Minibinder mutations against a Nocardiopsaceae cell wall-associated NlpC family hydrolase

Target: MAAVVTASIAGHEPTDHAETRIGDDAHHGGGHGATAAQWALGHVGKPYVWGGTGPHGFDCSGLVMRAWQHAGTDIPRVTTDQYRIGTPVPLDRLRPGDLLFYDTGGPGGAPAHVTMYVGDGQMVNAPSSGKTIRVEPVESAYYGPLFMGARRP

Starting binder: RRELFEKILKEVEKIESLEEFLEYVEKIQKEYGSDPVASDAIHFAIQTKFLPEHLEYLERVLR

Folding the sequences together gives this model.
């Protein structure tokens, strides 16, 4: 984003002179998550690829790692490590970019799958080999019962 | 679903070479297709058994 108009002179404190369109997200961490979600959504339709970190195909943890990298935050490559970072988020306080973790069978209940919340009860998901990245409801019949917790990087 | 995940991990634990692992993955793809449990088990195995030394190679060949 280029320069911003000084908008607050008459009776306000001056704000940033460079314009950030989604407004004040640069002031709050929430803007980073929305950026990550938007990036991940741009890859809907691309194939799931084991080990994939893009740009032509991704596995679940690779997709969310690259999305957050694009948004300016490095998160681990490995799903179980991703589950340990940031802050825990209750389901009723999800924001775009929040990571959702699932117990699909890992030893000791370790998460083996991760998706990203994108707003409106929806998540972007790189689901499995042979499928493509897609948007699905968080309250999925398959994923819902397997949910372990959410993290905000 | 937990049983399938555990079966795959147990079988992968016996695999000692990258070439053997790739053959096993092809077998799993053929047998289970897009089954999300089998897929996550392979994903987990890659991240726990072969990282970080082989990840770029595995990404390239597993497509």
């Amino acid at each position: 984003m280029a320069a911003v108009v000084t908008a607050s002179i008459a009776g306000h404190e001056p704000t940033d002179h460079a314009e950030t369109r989604i407004g004040d997200d640069a002031h709050h961490g929430g803007g980073h998550g929305a950026t990550a979600a938007q990036w991940a959504l741009g890859h809907v339709g691309k194939p799931y690829v084991w080990g994939g970190t893009g740009p032509h195909g991704f596995d679940c943890s690779g997709l969310v790692m690259r999305a957050w990298q694009h948004a300016g935050t490095d998160i681990p490559r490995v799903t179980t490590d991703q589950y340990r970072i940031g802050t825990p988020v209750p389901l009723d306080r999800l924001r775009p970019g929040d990571l959702l973790f699932y117990d699909t069978g890992g030893p000791g209940g370790a998460p083996a799958h991760v998706t990203m919340y994108v707003g409106d009860g929806q998540m972007v998901n790189a689901p499995s080999s042979g499928k493509t990245i897609r948007v699905e409801p968080v309250e999925s019949a398959y994923y819902g019962p397997l949910f372990m917790g959410a993290r905000r990087p | 679903r937990r049983e399938l995940f555990e079966k795959i991990l147990k079988e992968v634990e016996k695999i000692e070479s990258l070439e053997e692992f790739l053959e096993y993955v092809e077998k799993i793809q053929k047998e289970y297709g897009s089954d999300p449990v089998a897929s996550d088990a392979i994903h987990f195995a890659i991240q726990t058994k072969f990282l970080p030394e082989h990840l770029e190679y595995l990404e390239r060949v597993l497509r």

All structures and binding outcomes here were computed rather than measured, and experiments might show otherwise.

Mutant 1. L62E replaced a binder leucine that lay against target W50. Of the two, the parent sequence and the mutant, the better predicted binder was the parent. E62 made no lasting contact, and trading a nonpolar partner of the tryptophan for a charge probably cost more than new contacts elsewhere repaid.

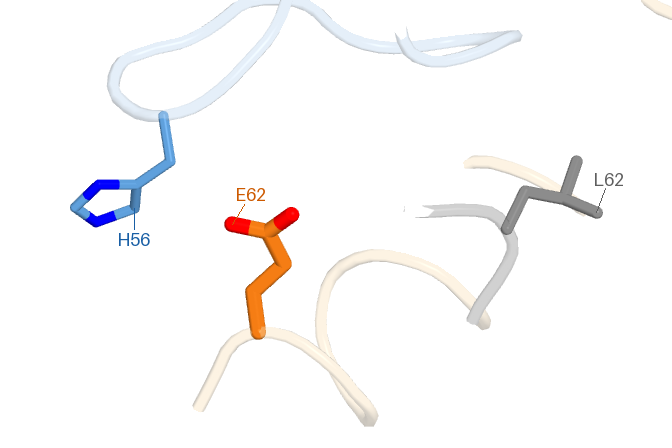
L62E near target H56, with the old binder overlaid on the new pose, the old side chain gray, the new one orange and target residues blue. In every panel, a dashed line is a polar contact in that particular model; some don't hold up in repeat predictions, and the text doesn't count them.

Mutant 2. P36L/L62Q changed binder residues touching target Y142 and W50, respectively. Predicted association was disfavored relative to the parent sequence, which was retained. L36 reached target P127 and Y142, while Q62 touched target V49 and W50 and hydrogen-bonded to the latter's backbone. These added contacts did not explain the decline.

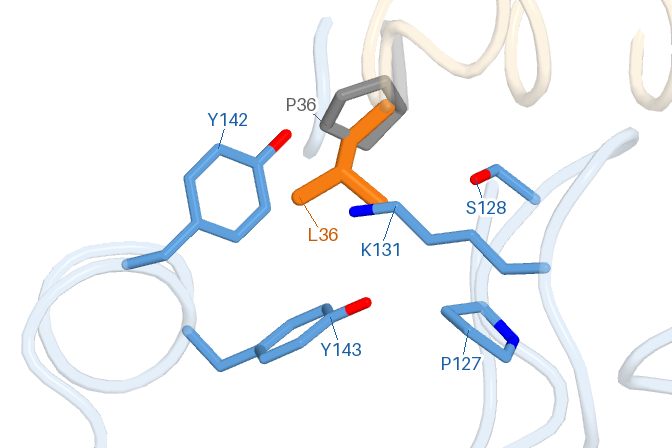
P36L with target P127, S128, K131, Y142 and Y143.

Mutant 3. V37N/D40N/F44Y/L51Y altered binder helix 3. V37 had grazed target T104 and Y142, D40 had hydrogen-bonded to target T104 and H113, F44 had covered target P107, A110 and A112, and L51 had met target V78. With these mutations, the binder's hold was predicted to loosen greatly, and they were dropped. No reliable pose emerged. Neutralizing D40 may have contributed, but was not tested alone.

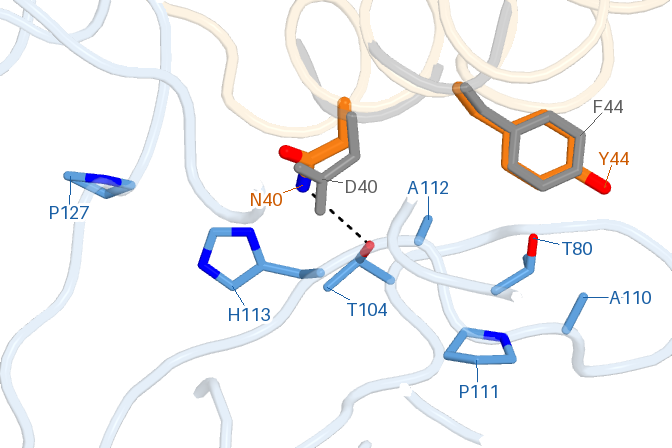
D40N/F44Y near target T104, A110, A112 and H113.

Mutant 4. H54Y replaced a helix 3 histidine that had no consistent target contact. Relative to the parent sequence, it seemed to favor complex formation in the model, and it was carried forward. Y54 rested against target W50 and G51, and binder L58 also reached G51, although binder L55 and E59 lost some packing. The larger ring probably buried more of the tryptophan's loop.

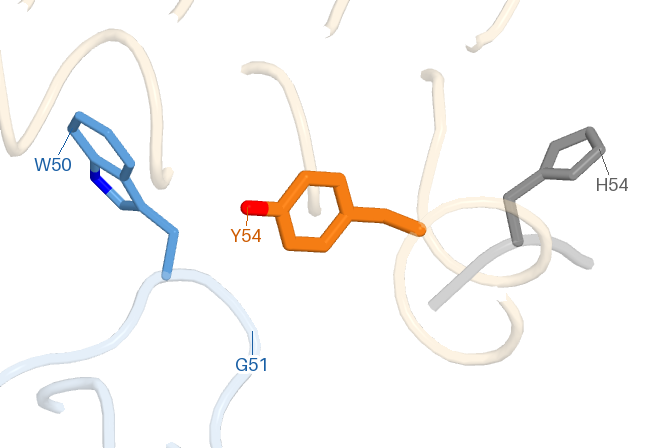
H54Y with target W50 and G51.

Mutant 5. P36D replaced the proline early in helix 3 that touched target Y142. Following this mutation, the complex showed impaired predicted binding, so proline stayed. D36 still met target Y142, adding a hydrogen bond to target S128 and a salt bridge to target K131. These perhaps failed to repay dehydrating the carboxylate or losing proline's rigidity.

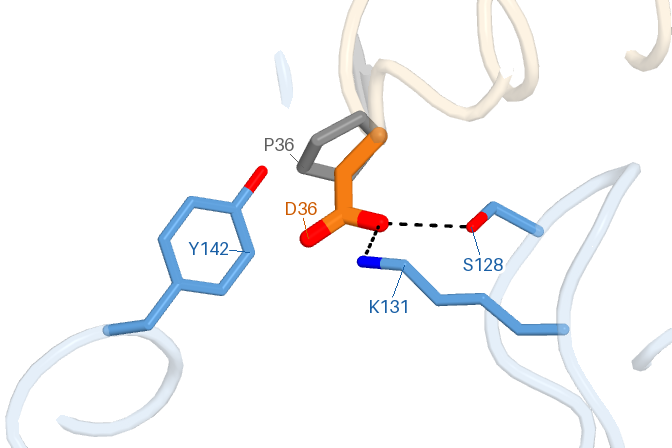
P36D with target S128, K131 and Y142.

Mutant 6. R2E/V37I/S39A/Q47F changed the marginally engaged V37 and three polar binder residues. R2 had formed a salt bridge with target D103, S39 had hydrogen-bonded to target W50 and S129, and Q47 to target S61, R77 and T79. Between parent sequence and mutant, the parent remained the better predicted binder by far. The mutant could not be placed reliably. Charge repulsion and lost hydrogen bonds were plausible but inseparable causes.

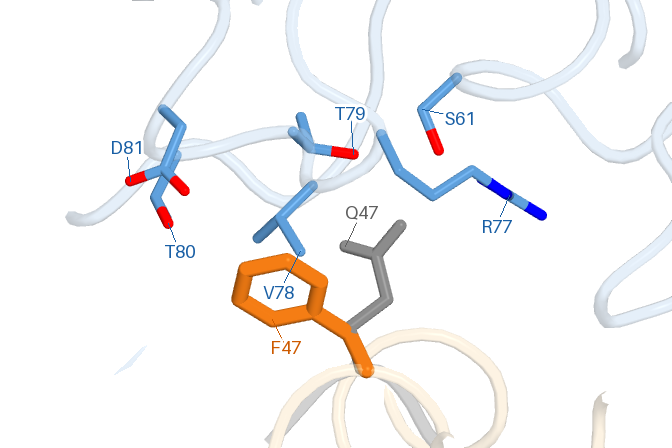
Q47F overlaid on the earlier pose, near target S61, R77, V78 and T79.

Mutant 7. I42S shortened a helix 3 side chain that pressed against target W50. For this binder, predicted association was strongly disfavored relative to the parent sequence, and isoleucine was kept. The bound arrangement was uncertain. Small, polar serine probably left the indole ring without part of its hydrophobic support.

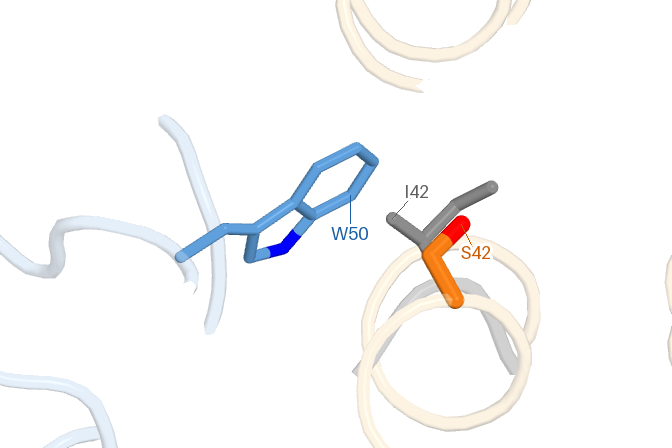
I42S with target W50.

Mutant 8. F5N removed a helix 1 ring that spanned target T104, G105, G106 and A112. With asparagine present, the hold on the target was expected to loosen sharply, so the parent sequence stood. Of those residues, N5 touched only G105, hydrogen-bonding to its backbone. That bond apparently could not replace broad aromatic packing over the glycine-rich loop.

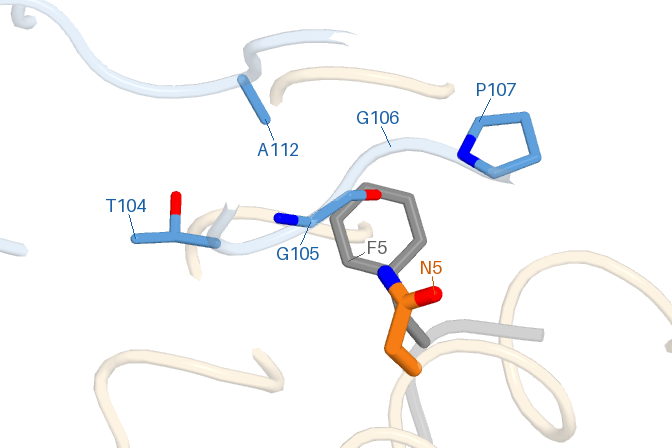
F5N with target T104, G105, G106, P107 and A112.

Mutant 9. F44D replaced a helix 3 phenylalanine that leaned on target P107. Compared with the parent sequence, it seemed to strongly disfavor modelled complex formation and was discarded. No dependable pose was found. A short carboxylate presumably suited the nonpolar proline surface much less than an aromatic ring did.

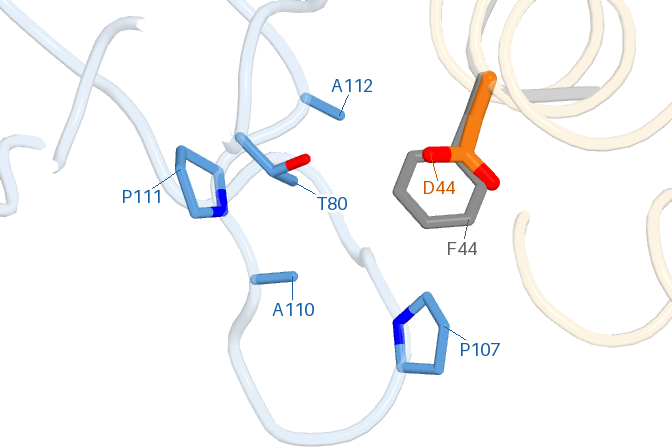
F44D overlaid on the earlier pose, near target P107, A110, P111 and A112.

Mutant 10. V25Y enlarged a helix 2 residue in contact with target W50. After this mutation, predicted binding was severely impaired, and valine was retained. The model settled on no trustworthy arrangement. Tyrosine may have crowded the tryptophan or the binder's own helices.

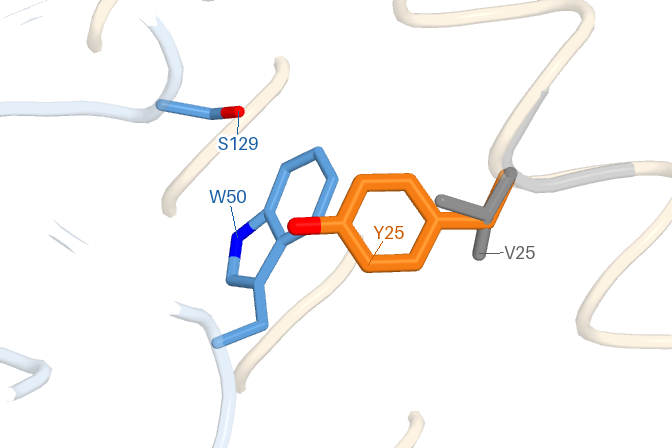
V25Y overlaid on the earlier pose, with target W50 and S129.

Mutant 11. P52D/L55E made two helix 3 positions acidic. P52 had no stable target contact, while L55 had touched target G51. Of parent sequence and mutant, the better predicted binder was the mutant, which became the new parent. E55 formed a salt bridge with target R77, D52 stayed clear of the target, and binder S39 gained packing against target W50. The salt bridge was a likely contributor, though removing a proline from the helix could also have helped.

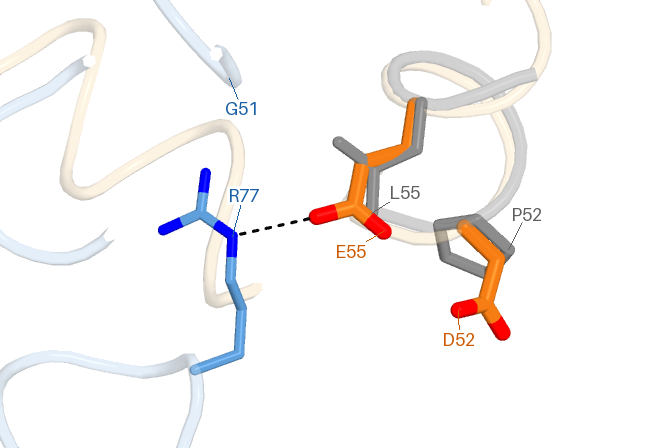
P52D/L55E with target G51 and R77.

Mutant 12. E6R/K10E/L18F/F50Y changed positions across all three binder helices, none in persistent contact with the target. Predicted association was favored over the parent sequence, and all four mutations were carried forward. The new residues also lay off the interface, and binder Y54 lost touch with target G51, so contacts did not explain the gain. An effect on the binder's own fold was possible.

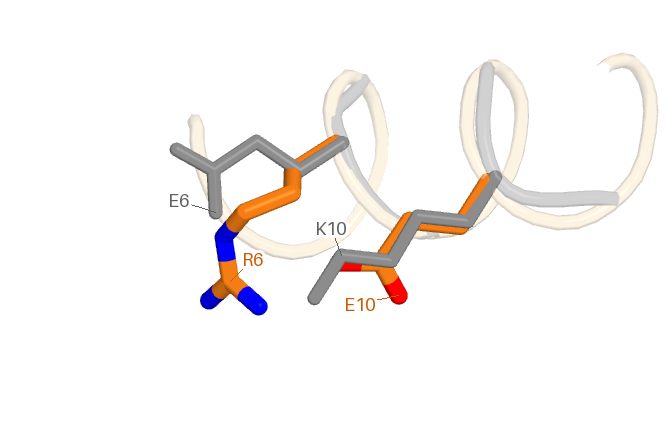
E6R/K10E, with no target residue close enough to draw.

Mutant 13. F5T/S39W/D40H/Q47V replaced the binder's ring on the target T104–G106 loop, along with its hydrogen-bonding partners for target W50 (S39), H113 (D40) and T79 (Q47). With this set, the binder's grip was predicted to weaken greatly, and the parent sequence was kept. No credible pose resulted. Lost packing, lost polar bonds and crowding at position 39 could each have mattered.

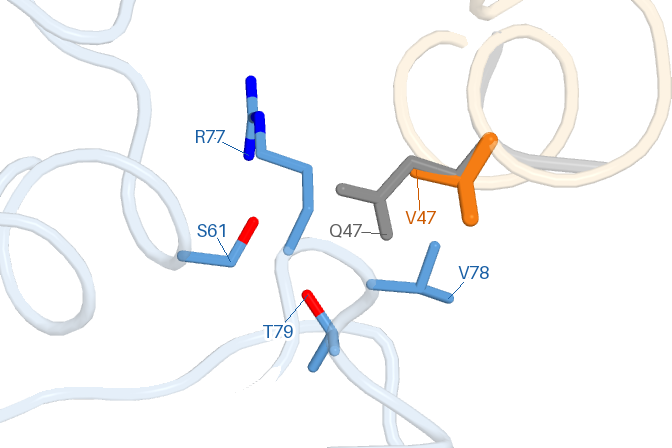
Q47V overlaid on the earlier pose, with target S61, R77, V78 and T79.

Mutant 14. S34E/S39L/D40Q/I42W enlarged four binder residues. The loop residue S34 had bonded through its backbone to target S128, S39 and I42 had met target W50, and D40 had bonded to target T104 and H113. Against the parent sequence, the set appeared to strongly disfavor computed complex formation and was rejected. Its placement was unresolved, possibly because this closely fitted region could not take the added bulk.

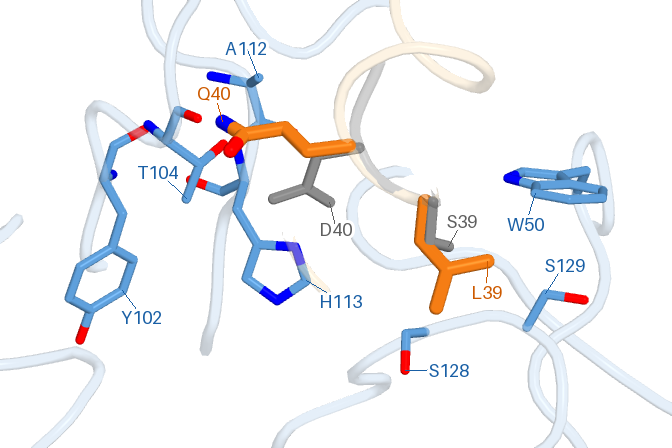
S39L/D40Q overlaid on the earlier pose, near target W50, T104, H113, S128 and S129.

Mutant 15. L51Y/Y54F/E55R/L58G altered the later part of binder helix 3. L51 had brushed target V78, Y54 had touched target W50, E55 had paired with target R77, and L58 had covered target V49 and G51. Following these mutations, predicted binding was greatly impaired, and none was kept. Y51 reached target R77 and F54 met target W50 and G51, but R55 and G58 made no lasting contacts. The broken salt bridge, lost leucine packing and a helix-weakening glycine were all possible causes.

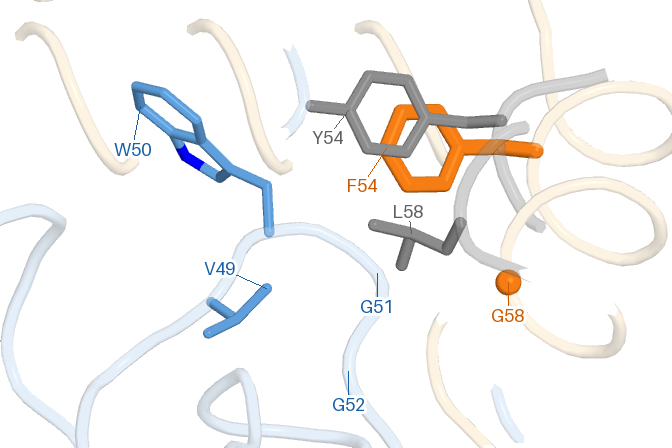
Y54F/L58G with target V49, W50, G51 and G52.

Mutant 16. F5W/Q29K/S39R/D40I involved all three binder helices. F5 had covered the target T104–G106 loop, Q29 and S39 had engaged target W50 and S129, and D40 had bonded to target T104 and H113. Of the two, the parent sequence was much the better predicted binder and was retained. The mutant had no reliable bound position. Placing long cationic chains beside the tryptophan and removing the aspartate's hydrogen bonds may both have hurt.

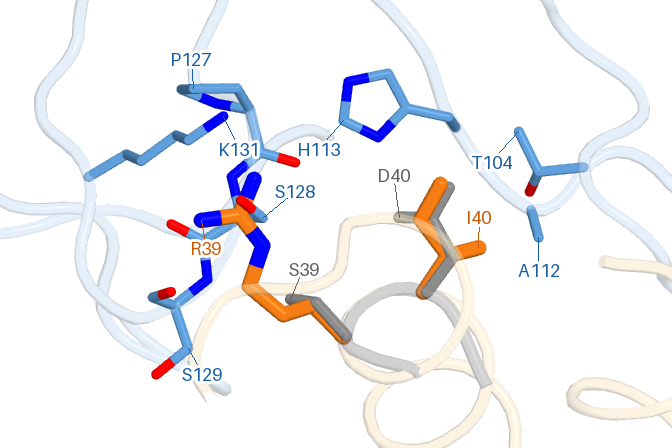
S39R/D40I overlaid on the earlier pose, near target T104, H113, S128 and S129.

The best design overall was mutant 12, which carried E6R/K10E/L18F/F50Y/P52D/H54Y/L55E. It had a confidently modelled interface and far better predicted binding than the starting binder.

Final binder: RRELFRKILEEVEKIESFEEFLEYVEKIQKEYGSDPVASDAIHFAIQTKYLDEYEEYLERVLR

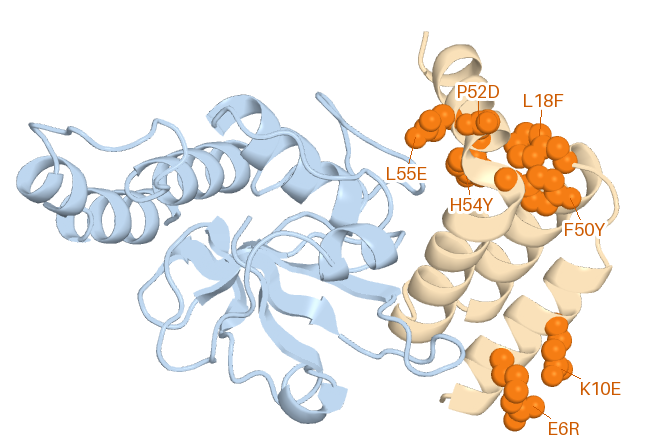
The final complex, with the target pale blue, the binder pale orange and side chains that differ from the start as orange spheres.

The predictions favored a binder that surrounded target W50 with aliphatic side chains at 25, 42 and 46 and tyrosine at 54, with leucine at 58 covering neighboring target V49 and G51. They also favored phenylalanines at binder 5 and 44 against the target's T104–A112 stretch, and proline at 36 against target Y142.

Polar contacts in the favored design came from binder Q29, S34 and S39 near target S128 and S129, D40 at target T104 and H113, and H43 and Q47 around target T79. Binder R2 and E55 complemented the charges of target D103 and R77. None of these binder positions was mutated alone, so their individual worth remained uncertain.

The predictions disfavored small polar or charged replacements at binder 5, 42 and 44, tyrosine's bulk at 25, acids at 36 and 62, and every combination that altered S39 or D40. New hydrogen bonds or salt bridges did not by themselves ensure better predicted binding.